# Antibody Fv substitutions against a bacteriocin immunity protein

Target, a bacteriocin immunity protein from Bacillota (possibly one domain of it): MRNGGQLTSQEFEEIKMLACKAIRASNKKSAEPFIKRLDFMQKTLDIEPYKRNVLAELVSYVSAASGRVSDKEHWIGAVNQSLFKLEPSSEDIGEMI

Starting Fv: VH: QVQLQESGPGLVKPSETLSLTCTVSGFSVTSHYLHWVRQAPGKGLEWLGVIYTNGDTSYNTPFTSRLTISVDTSKNQFSLKLSSVTAADTAVYYCARFKSSTLDHWGQGTLVTVSS VL: EIVLTQSPDFQSVTPKEKVTITCRASQSVGIPLHWYQQKPDQSPKLLIKHASTLVSGIPSRFSGSGSGTDFTLTINSLEAEDAATYYCQQAYVFPLTFGQGTKLEIK

In silico complex, binder last:
């Protein structure tokens, strides 16, 4: 795999959708398919090291947020912070006057 | 041009370790993941595992205790070791390059027979 | 693990006819579902990637369709050289898994 790519909008929307489905699943077993897909994407996407590390953290937080009763809101907060860090940003193109 | 070639002993005794090498050219072992896949005679394809560019691995569940995939960057080679083999491990073994979720280039395969 | 079930297991086909091979996944695999061709004594060769994208150098008589759980490989106007075993493979999650294969023979 080549490192240094950008996370595309389509990849980001899939990651966000998977996180949501895993958190909303009724139990850990039902969350497993979504978490497995997130883990696969974390390991195989051609993205820069920073984004890969944030995605690895996201997978851990999504797992912790799934099937838990007492600390669910805390872990959902961590998931949202990771998603914010992953969100593709537009690049500024330098303009000359 | 991308090329992969498997090499190693064609005959291995039961309980011993199967050891294979994949020599690659046209790309660096540090730039692409490499997978090992095998095919028992007359059977389908079975994924064994992958080595990532950072040296980490993921193995198919039945093989987690017996399989080691490694890389030698100085020789531009990948290696497979499968311990405690039985007749069920007789197969053609392939190395294949992973790119964009596909196995886009395969070696020609090497038959390994496990027999007394 | 995701099980891929192909249909049929084998088929004997007259040249120039249309061939359809199906692959059904035990759970959704989205789009990363690939098709390989394997001729006797050869390594597998990638034909179709991401369900429907024809690989460069593969004849246009090959096509793929589907998403989610149900996928189809189509060979329009079969040629004698297409006698081979065909495998679907999912790259949605580890472990990577293959269908059991579909063997095509020429009548």
């Amino acid at each position: 795999m080549r490192n240094g790519g950008q996370l595309t909008s389509q990849e980001f929307e899939e990651i966000k959708m998977l996180a949501c489905k895993a958190i909303r699943a009724s139990n850990k077993k039902s969350a497993e398919p979504f978490i497995k897909r997130l883990d696969f994407m974390q390991k195989t996407l051609d993205i820069e090291p920073y984004k890969r590390n944030v995605l690895a953290e996201l997978v851990s937080y999504v797992s912790a947020a799934s099937g838990r009763v007492s600390d669910k809101e805390h872990w959902i907060g961590a998931v949202n912070q990771s998603l914010f860090k992953l969100e593709p940003s537009s690049e500024d193109i330098g303009e000359m006057i | 041009q991308v090329q992969l070639q498997e090499s190693g002993p064609g005959l291995v005794k039961p309980s011993e370790t199967l050891s294979l090498t994949c020599t690659v050219s046209g790309f660096s072992v540090t730039s692409h993941y490499l997978h090992w896949v095998r095919q028992a005679p007359g059977k389908g394809l079975e994924w064994l595992g992958v080595i990532y560019t950072n040296g980490d691995t993921s193995y198919n569940t039945p093989f987690t205790s017996r399989l080691t995939i490694s890389v030698d960057t100085s020789k531009n080679q990948f290696s497979l070791k499968l311990s405690s083999v039985t007749a069920a491990d007789t197969a053609v073994y392939y190395c294949a390059r992973f790119k964009s979720s596909t196995l886009d280039h395969w070696g020609q395969g090497t038959l390994v027979t496990v027999s007394s | 693990e995701i099980v891929l079930t192909q249909s049929p297991d084998f088929q004997s086909v007259t040249p120039k006819e249309k061939v359809t091979i199906t692959c059904r996944a035990s759970q959704s695999v989205g789009i990363p579902l690939h098709w390989y061709q394997q001729k006797p004594d050869q390594s597998p060769k990638l034909l179709i990637k991401h369900a429907s994208t024809l690989v460069s150098g593969i004849p246009s008589r090959f096509s793929g369709s589907g998403s989610g759980t149900d996928f189809t490989l189509t060979i329009n106007s079969l040629e004698a050289e297409d006698a081979a075993t065909y495998y679907c493979q999912q790259a949605y999650v580890f472990p990577l898994t293959f269908g059991q294969g579909t063997k095509l023979e020429i009548k």

All structures and binding outcomes here are computed predictions, and none is measured in an assay. Numbering is sequential along each chain. Antibody residues are labelled heavy or light, and residues with neither label belong to the target.

## The site

The starting Fv sits on a helical stretch of the target running from Lys36 to Thr44. In CDR-L3, light Tyr92 rests against Arg37 and hydrogen-bonds to it through the backbone, light Val93 contacts Lys36 and Arg37, and light Phe94 covers Phe40 and Thr44.

Heavy Tyr52 in CDR-H2 lies against Lys43, and heavy Phe98 in CDR-H3 against Thr44. In CDR-H1, heavy Ser31 shares a backbone hydrogen bond with Met1, while heavy Tyr33 touches Met1 and Thr44 and bonds to the Lys43 backbone. Each candidate is built on the current lead, initially this Fv, and compared with it.

## The light chain at Arg37 and Phe40

Candidate 1 pairs heavy Ser31Gly with light Tyr92His, and the substitutions severely compromise predicted affinity. The old residues contact Met1 and Arg37 respectively, but the variant cannot be placed reliably on the target. Its new contacts are therefore unknown, and neither substitution can be blamed alone.

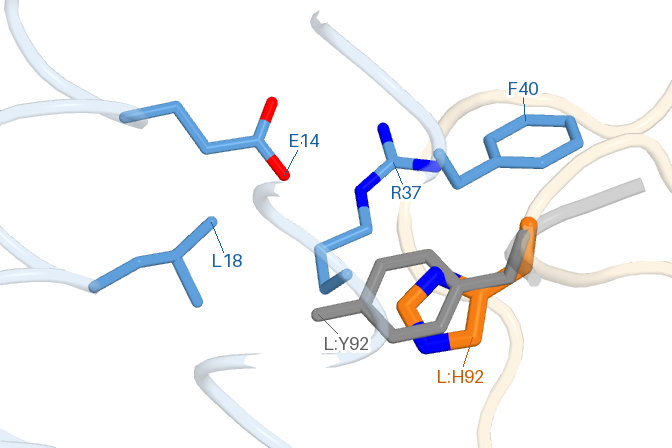
Light Tyr92His is shown with the old side chain in gray, the new one in orange, and target Glu14, Leu18, Arg37 and Phe40 in blue. Throughout, dashed lines are the polar contacts of just the one model drawn; the text goes by what most predictions agree on, which may be fewer bonds.

With light Pro32Tyr and light Phe94Pro in place, candidate 2 is predicted to outperform the current lead by a wide margin. At light 32, in CDR-L1, proline only grazes Arg37, whereas tyrosine lies against it and hydrogen-bonds to both Arg37 and Glu14. A flat ring tipped with a hydroxyl suits this pair of charged side chains.

Light Pro94 keeps the Phe40 contact but gives up Thr44. Around it, heavy Tyr52 gains Thr44 and heavy Phe98 gains Phe40, while heavy Tyr33 loses Met1 and light Val93 loses Lys36. The new polar bonds plausibly contribute, though the two substitutions are not separated here. Both carry forward.

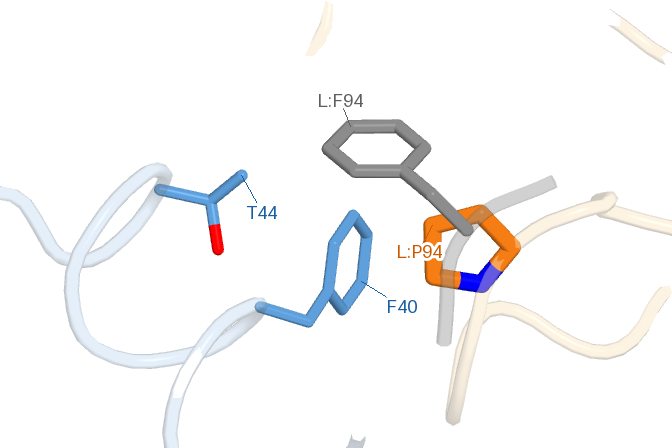
Light Phe94Pro is shown with target Phe40 and Thr44.

Following light Leu96Ile in candidate 3, the modelled complex is far less stable. Leucine at this CDR-L3 position sits against Phe40, but isoleucine hardly reaches it, and heavy Phe98 loses its own Phe40 contact. Since the two side chains are equal in size and both nonpolar, the likely cause is shape: branching nearer the backbone seems to spoil the fit around the target's ring.

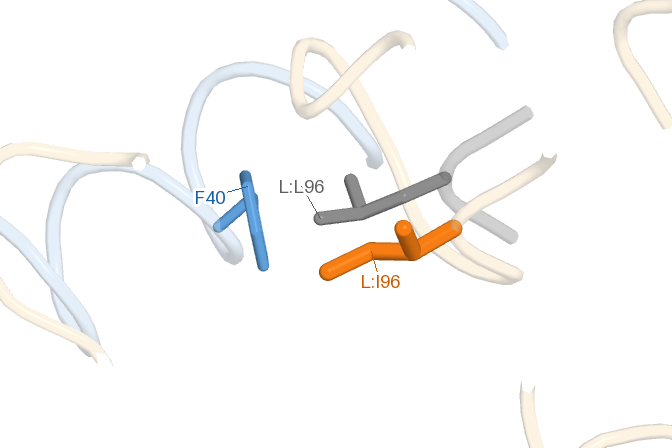
Light Leu96Ile is shown beside target Phe40.

With heavy Thr30Glu and light Tyr32Ala installed, candidate 4 is expected to be an inferior binder. Heavy 30, in CDR-H1, has no consistent target contact in either form. Alanine at light 32 gives up everything tyrosine does at Glu14 and Arg37, and light Val93 shifts from Arg37 to Lys36. The contacts point to the missing tyrosine, although a cost from the glutamate cannot be excluded.

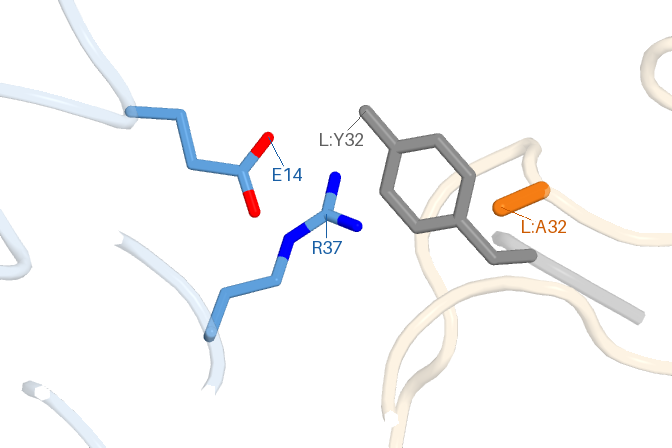
Light Tyr32Ala is shown with target Glu14 and Arg37.

In candidate 5, light Tyr32Ile leaves predicted affinity lower. Isoleucine only brushes Arg37 and has no polar group to replace the hydrogen bonds to Glu14 and Arg37. This single substitution supports a contribution from the tyrosine itself.

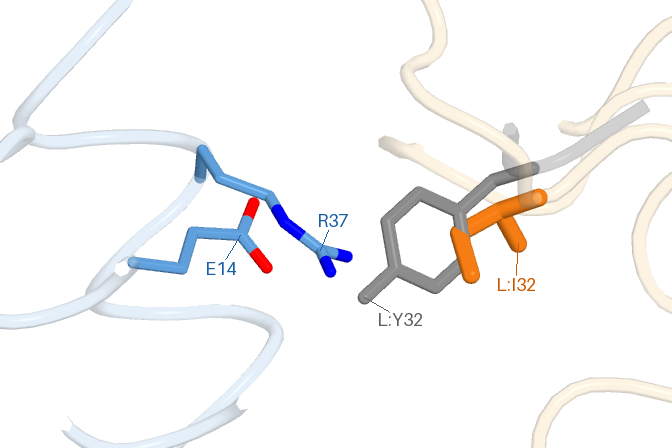
Light Tyr32Ile is shown with target Glu14 and Arg37.

Candidate 6 combines light Tyr92Asp and light Leu96Gly, which greatly compromise computed affinity. They remove a ring beside Arg37 and a nonpolar side chain on Phe40, and no dependable pose emerges for the variant. A gap at Phe40 would fit the sensitivity of light 96 in candidate 3, but the aspartate may share the cost.

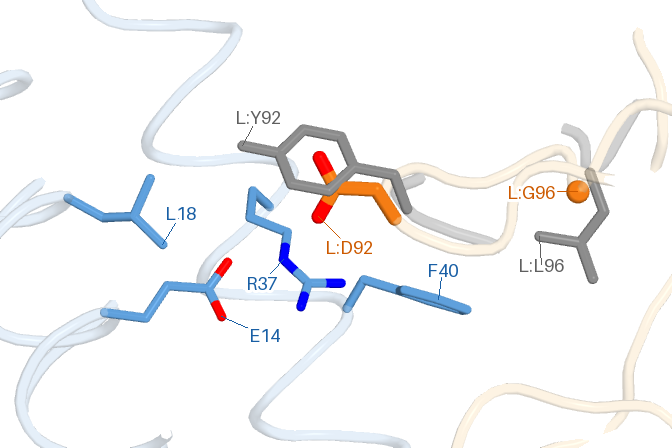
Light Tyr92Asp and light Leu96Gly are laid onto the earlier design's pose, with target Glu14, Leu18, Arg37 and Phe40.

With light Tyr32Leu in place, candidate 7 is predicted to underperform the current lead. Like isoleucine, leucine skims Arg37 and loses the hydrogen bonds. Light Val93 trades Arg37 for Lys36, and heavy Asp56 picks up a contact with Lys43 that does not make up the difference. Nonpolar bulk alone appears insufficient at light 32, so candidate 2 remains the current lead.

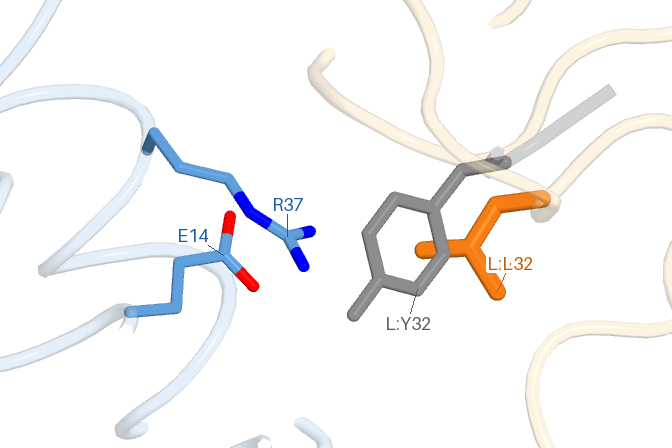
Light Tyr32Leu is shown with target Glu14 and Arg37.

## CDR-H1 and CDR-H2 around Lys43

Following heavy His32Asn and heavy Ser58Asp in candidate 8, the modelled complex is more stable. These positions lie in CDR-H1 and CDR-H2 respectively, and neither holds a lasting target contact before or after. The contacts do not explain the gain. Both substitutions carry forward.

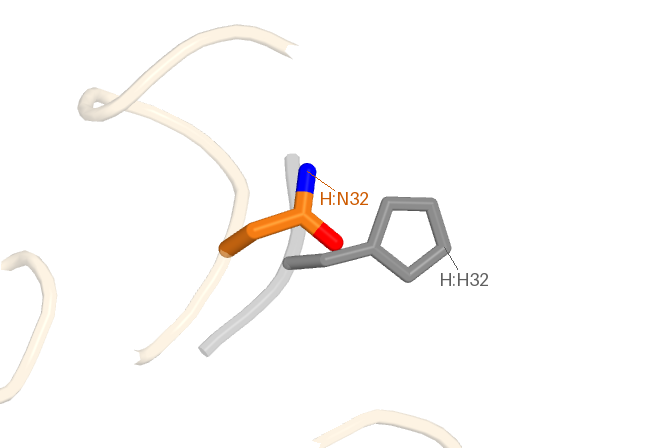
Heavy His32Asn is shown, with no target residue close enough to draw.

With heavy Tyr33Ser installed, candidate 9 is expected to be a superior binder. In the preceding lead, the tyrosine lies against Lys43 and Thr44 and hydrogen-bonds to Arg52 and the Lys43 backbone. Serine keeps only a faint touch on Thr44, so the gain comes despite lost contacts. One possibility is that the large ring crowds this part of the interface and costs more than its bonds return. Candidate 9 becomes the current lead.

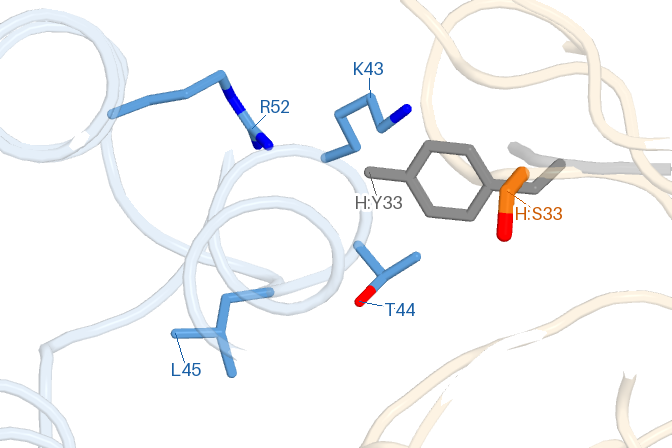
Heavy Tyr33Ser is shown with target Lys43, Thr44, Leu45 and Arg52.

In candidate 10, heavy Asp56Asn and light Leu96Pro leave predicted affinity lower. In the current lead, heavy Asp56 of CDR-H2 rests on Lys43 and forms a salt bridge with it, and neutral asparagine keeps neither interaction. Proline at light 96 loses Phe40, while light Pro94 gains a contact with Lys36. Either loss could matter, though the one at Phe40 agrees with the other light 96 variants.

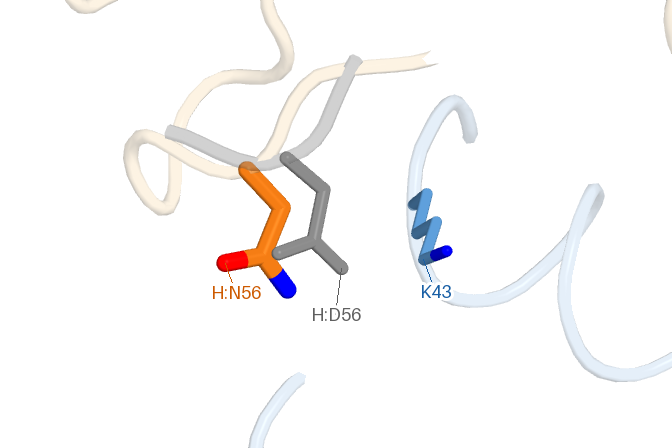
Heavy Asp56Asn is shown beside target Lys43.

## CDR-H3 and CDR-L3 from Arg37 to Asp46

Candidate 11 carries heavy Phe98Thr and light Tyr92Phe, which sharply compromise predicted affinity. Phenylalanine at light 92 preserves both the packing and the backbone hydrogen bond at Arg37. Threonine at heavy 98, however, loses Phe40 and Thr44, and neighbouring heavy Lys99 loses its salt bridge to Asp46 in a target loop. Removal of the heavy chain's ring is the likelier cause, though it is not tested alone.

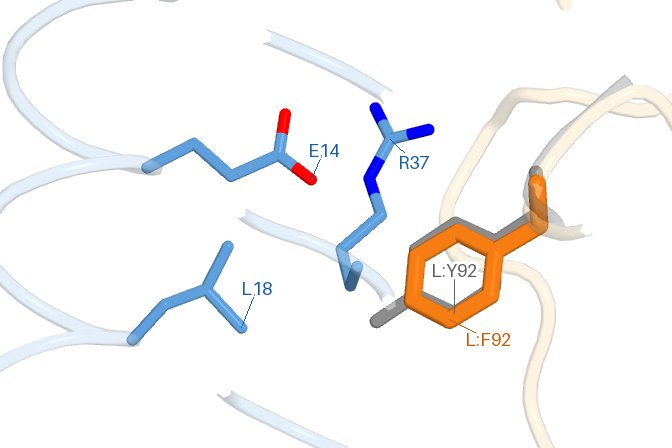
Light Tyr92Phe is shown with target Glu14, Leu18 and Arg37.

With heavy Ser100Arg and light Ala91Ser in place, candidate 12 matches the current lead in predicted binding. Heavy 100 makes no persistent contact as either residue, and light 91 stays at the fringe of Arg37 and Phe40. Light Tyr32 loses the packing it has against Glu14 in the current lead, with no evident net cost. Neither substitution is kept.

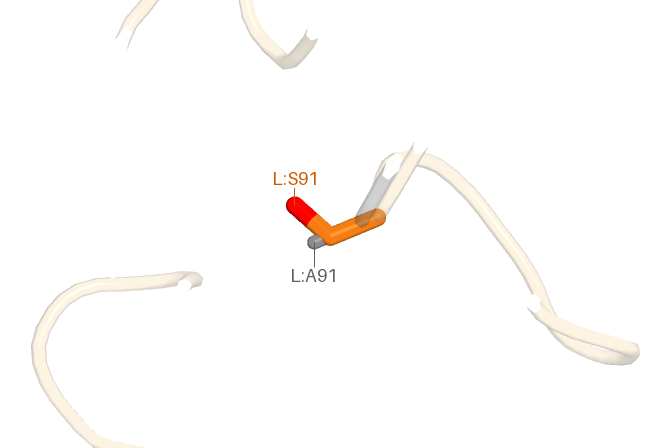
Light Ala91Ser is shown, with no target residue near enough to draw.

Following heavy Asn32His and heavy Lys99Phe in candidate 13, the modelled complex is about equally stable. Restoring histidine removes a marginal contact with Asp46, and phenylalanine replaces the Asp46 salt bridge with a glancing touch. The bridge may be worth little, as is common where water competes for the charges. The current lead stays.

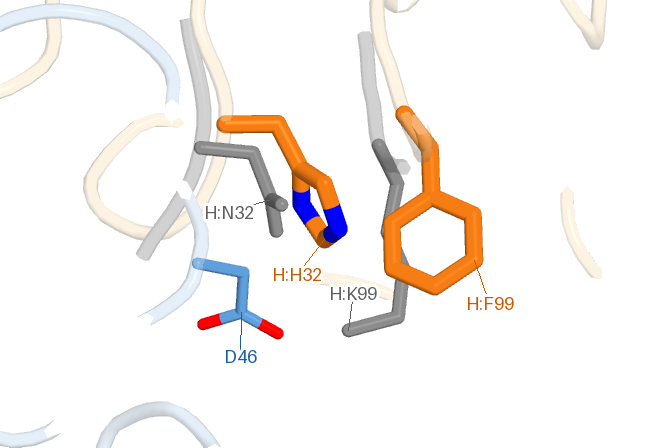
Heavy Lys99Phe and heavy Asn32His are shown with target Asp46.

With heavy Phe98His and light Tyr92Asp installed, candidate 14 is expected to be an inferior binder. Histidine holds Thr44 but loses Phe40, perhaps because its ring is smaller and more polar. Aspartate keeps the backbone hydrogen bond to Arg37 and exchanges ring packing for a salt bridge. The new charge pair apparently cannot repay the packing lost across the two positions.

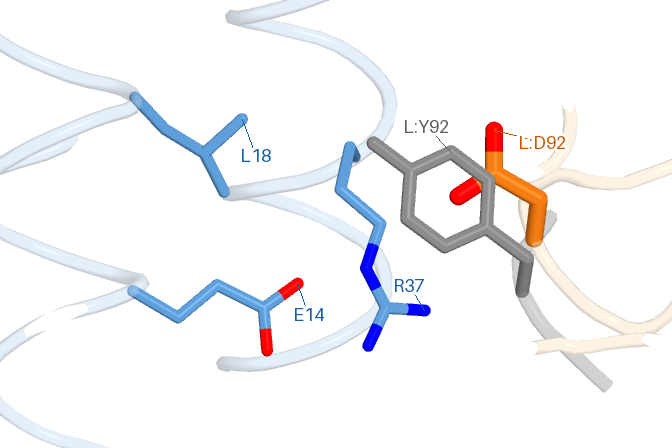
Light Tyr92Asp is shown with target Glu14, Leu18 and Arg37.

In candidate 15, light Ala91Leu leaves predicted affinity about where it was. Despite its size, leucine reaches Arg37 and Phe40 no better than alanine. Light Tyr32 loses its packing on Glu14 and its hydrogen bond to Arg37, and light Pro94 loses a backbone hydrogen bond to Lys36, which suggests that these particular interactions are dispensable. The substitution is not kept.

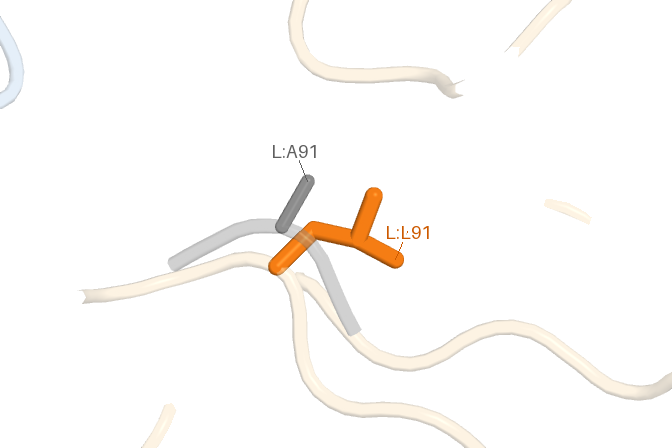
Light Ala91Leu is shown, with no target residue within drawing range.

Candidate 16 brings heavy Asn54Asp and heavy Lys99Tyr, which together spare predicted affinity. Heavy 54, in CDR-H2, loses a faint contact with Lys43, and heavy 99 swaps the Asp46 salt bridge for packing against Met1. As in candidate 13, the bridge seems replaceable. Candidate 9 remains the current lead.

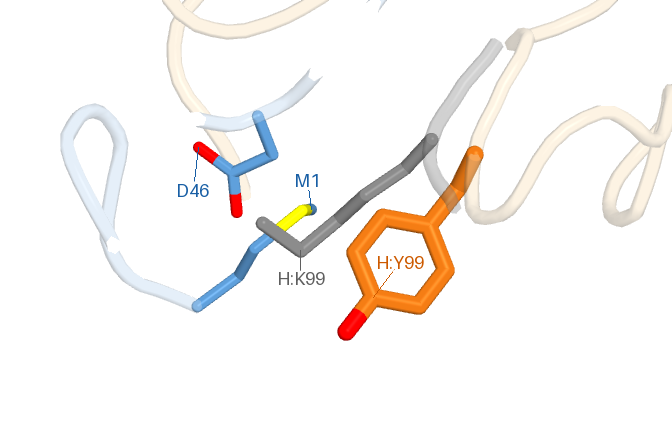
Heavy Lys99Tyr is shown with target Met1 and Asp46.

## The Glu14 and Lys43 flanks

With heavy Tyr52Glu and light Tyr32Trp in place, candidate 17 is predicted to fall far short of the current lead. Heavy Tyr52 spans Phe40, Lys43 and Thr44, whereas glutamate retains only Lys43. Tryptophan at light 32 still hydrogen-bonds to Glu14 and lies against Arg37, but loses the Arg37 hydrogen bond and the Glu14 packing. Candidate 15 tolerates those same losses, so suspicion falls mainly on replacing the heavy 52 ring with a charge, although tryptophan's bulk may also count.

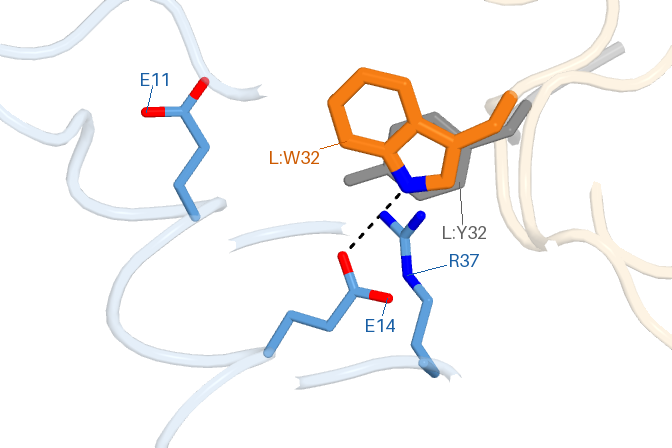
Light Tyr32Trp is shown with target Glu11, Glu14 and Arg37.

Following heavy Asp56Ile and light Tyr32Arg in candidate 18, the modelled complex is about as stable as the current lead's. Isoleucine stays against Lys43 without the salt bridge. Arginine forms a salt bridge with Glu14 but also brings its positive charge close to Arg37. Set beside the alanine, isoleucine and leucine variants, this suggests that a polar link to Glu14 is much of what light 32 provides, though the two substitutions could offset each other. Neither is kept.

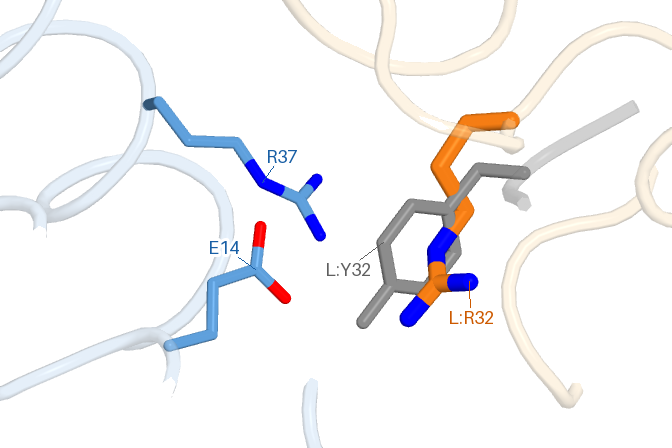
Light Tyr32Arg is shown with target Glu14 and Arg37.

## The whole interface

The best design overall is candidate 9, which is predicted to bind far better than the starting Fv and has a confidently modelled interface. It carries light Pro32Tyr, light Phe94Pro, heavy His32Asn, heavy Tyr33Ser and heavy Ser58Asp.

Final Fv: VH: QVQLQESGPGLVKPSETLSLTCTVSGFSVTSNSLHWVRQAPGKGLEWLGVIYTNGDTDYNTPFTSRLTISVDTSKNQFSLKLSSVTAADTAVYYCARFKSSTLDHWGQGTLVTVSS VL: EIVLTQSPDFQSVTPKEKVTITCRASQSVGIYLHWYQQKPDQSPKLLIKHASTLVSGIPSRFSGSGSGTDFTLTINSLEAEDAATYYCQQAYVPPLTFGQGTKLEIK

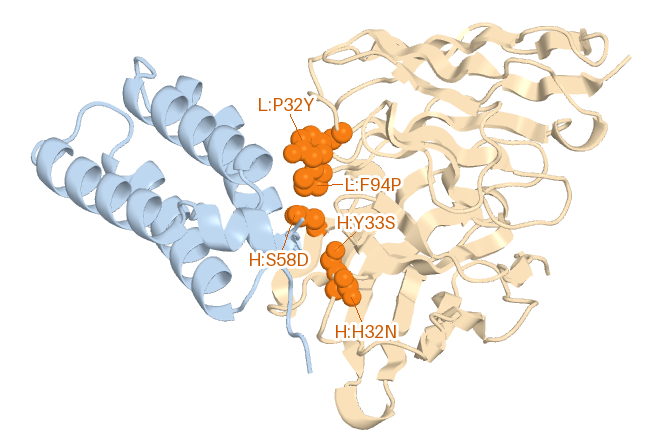
The final complex shows the target in pale blue, the binder in pale orange, and the side chains that differ from the start as orange spheres.

The predictions favor a closely fitted nonpolar cluster around target Phe40 and Thr44. Heavy Tyr52 and heavy Phe98 lay aromatic rings against both, while light Leu96 and light Pro94 meet Phe40. Evidence is most direct for light 96, where even isoleucine is costly; support for the two rings comes from paired substitutions.

At Glu14 and Arg37, they favor a long side chain with a polar tip at light 32, with tyrosine the best supported. Light Tyr92 and light Val93 add packing on Arg37. Heavy 33 does better with a small serine than with tyrosine, and heavy Asn32 and heavy Asp58 are favored as a pair for reasons the contacts do not reveal. The salt bridges from heavy Asp56 to Lys43 and from heavy Lys99 to Asp46 appear replaceable, and light 91 tolerates some variation.

The changes to avoid, by these predictions, are aliphatic residues at light 32, reshaping or shortening light Leu96, and smaller polar or charged replacements for the rings at heavy 52 and heavy 98.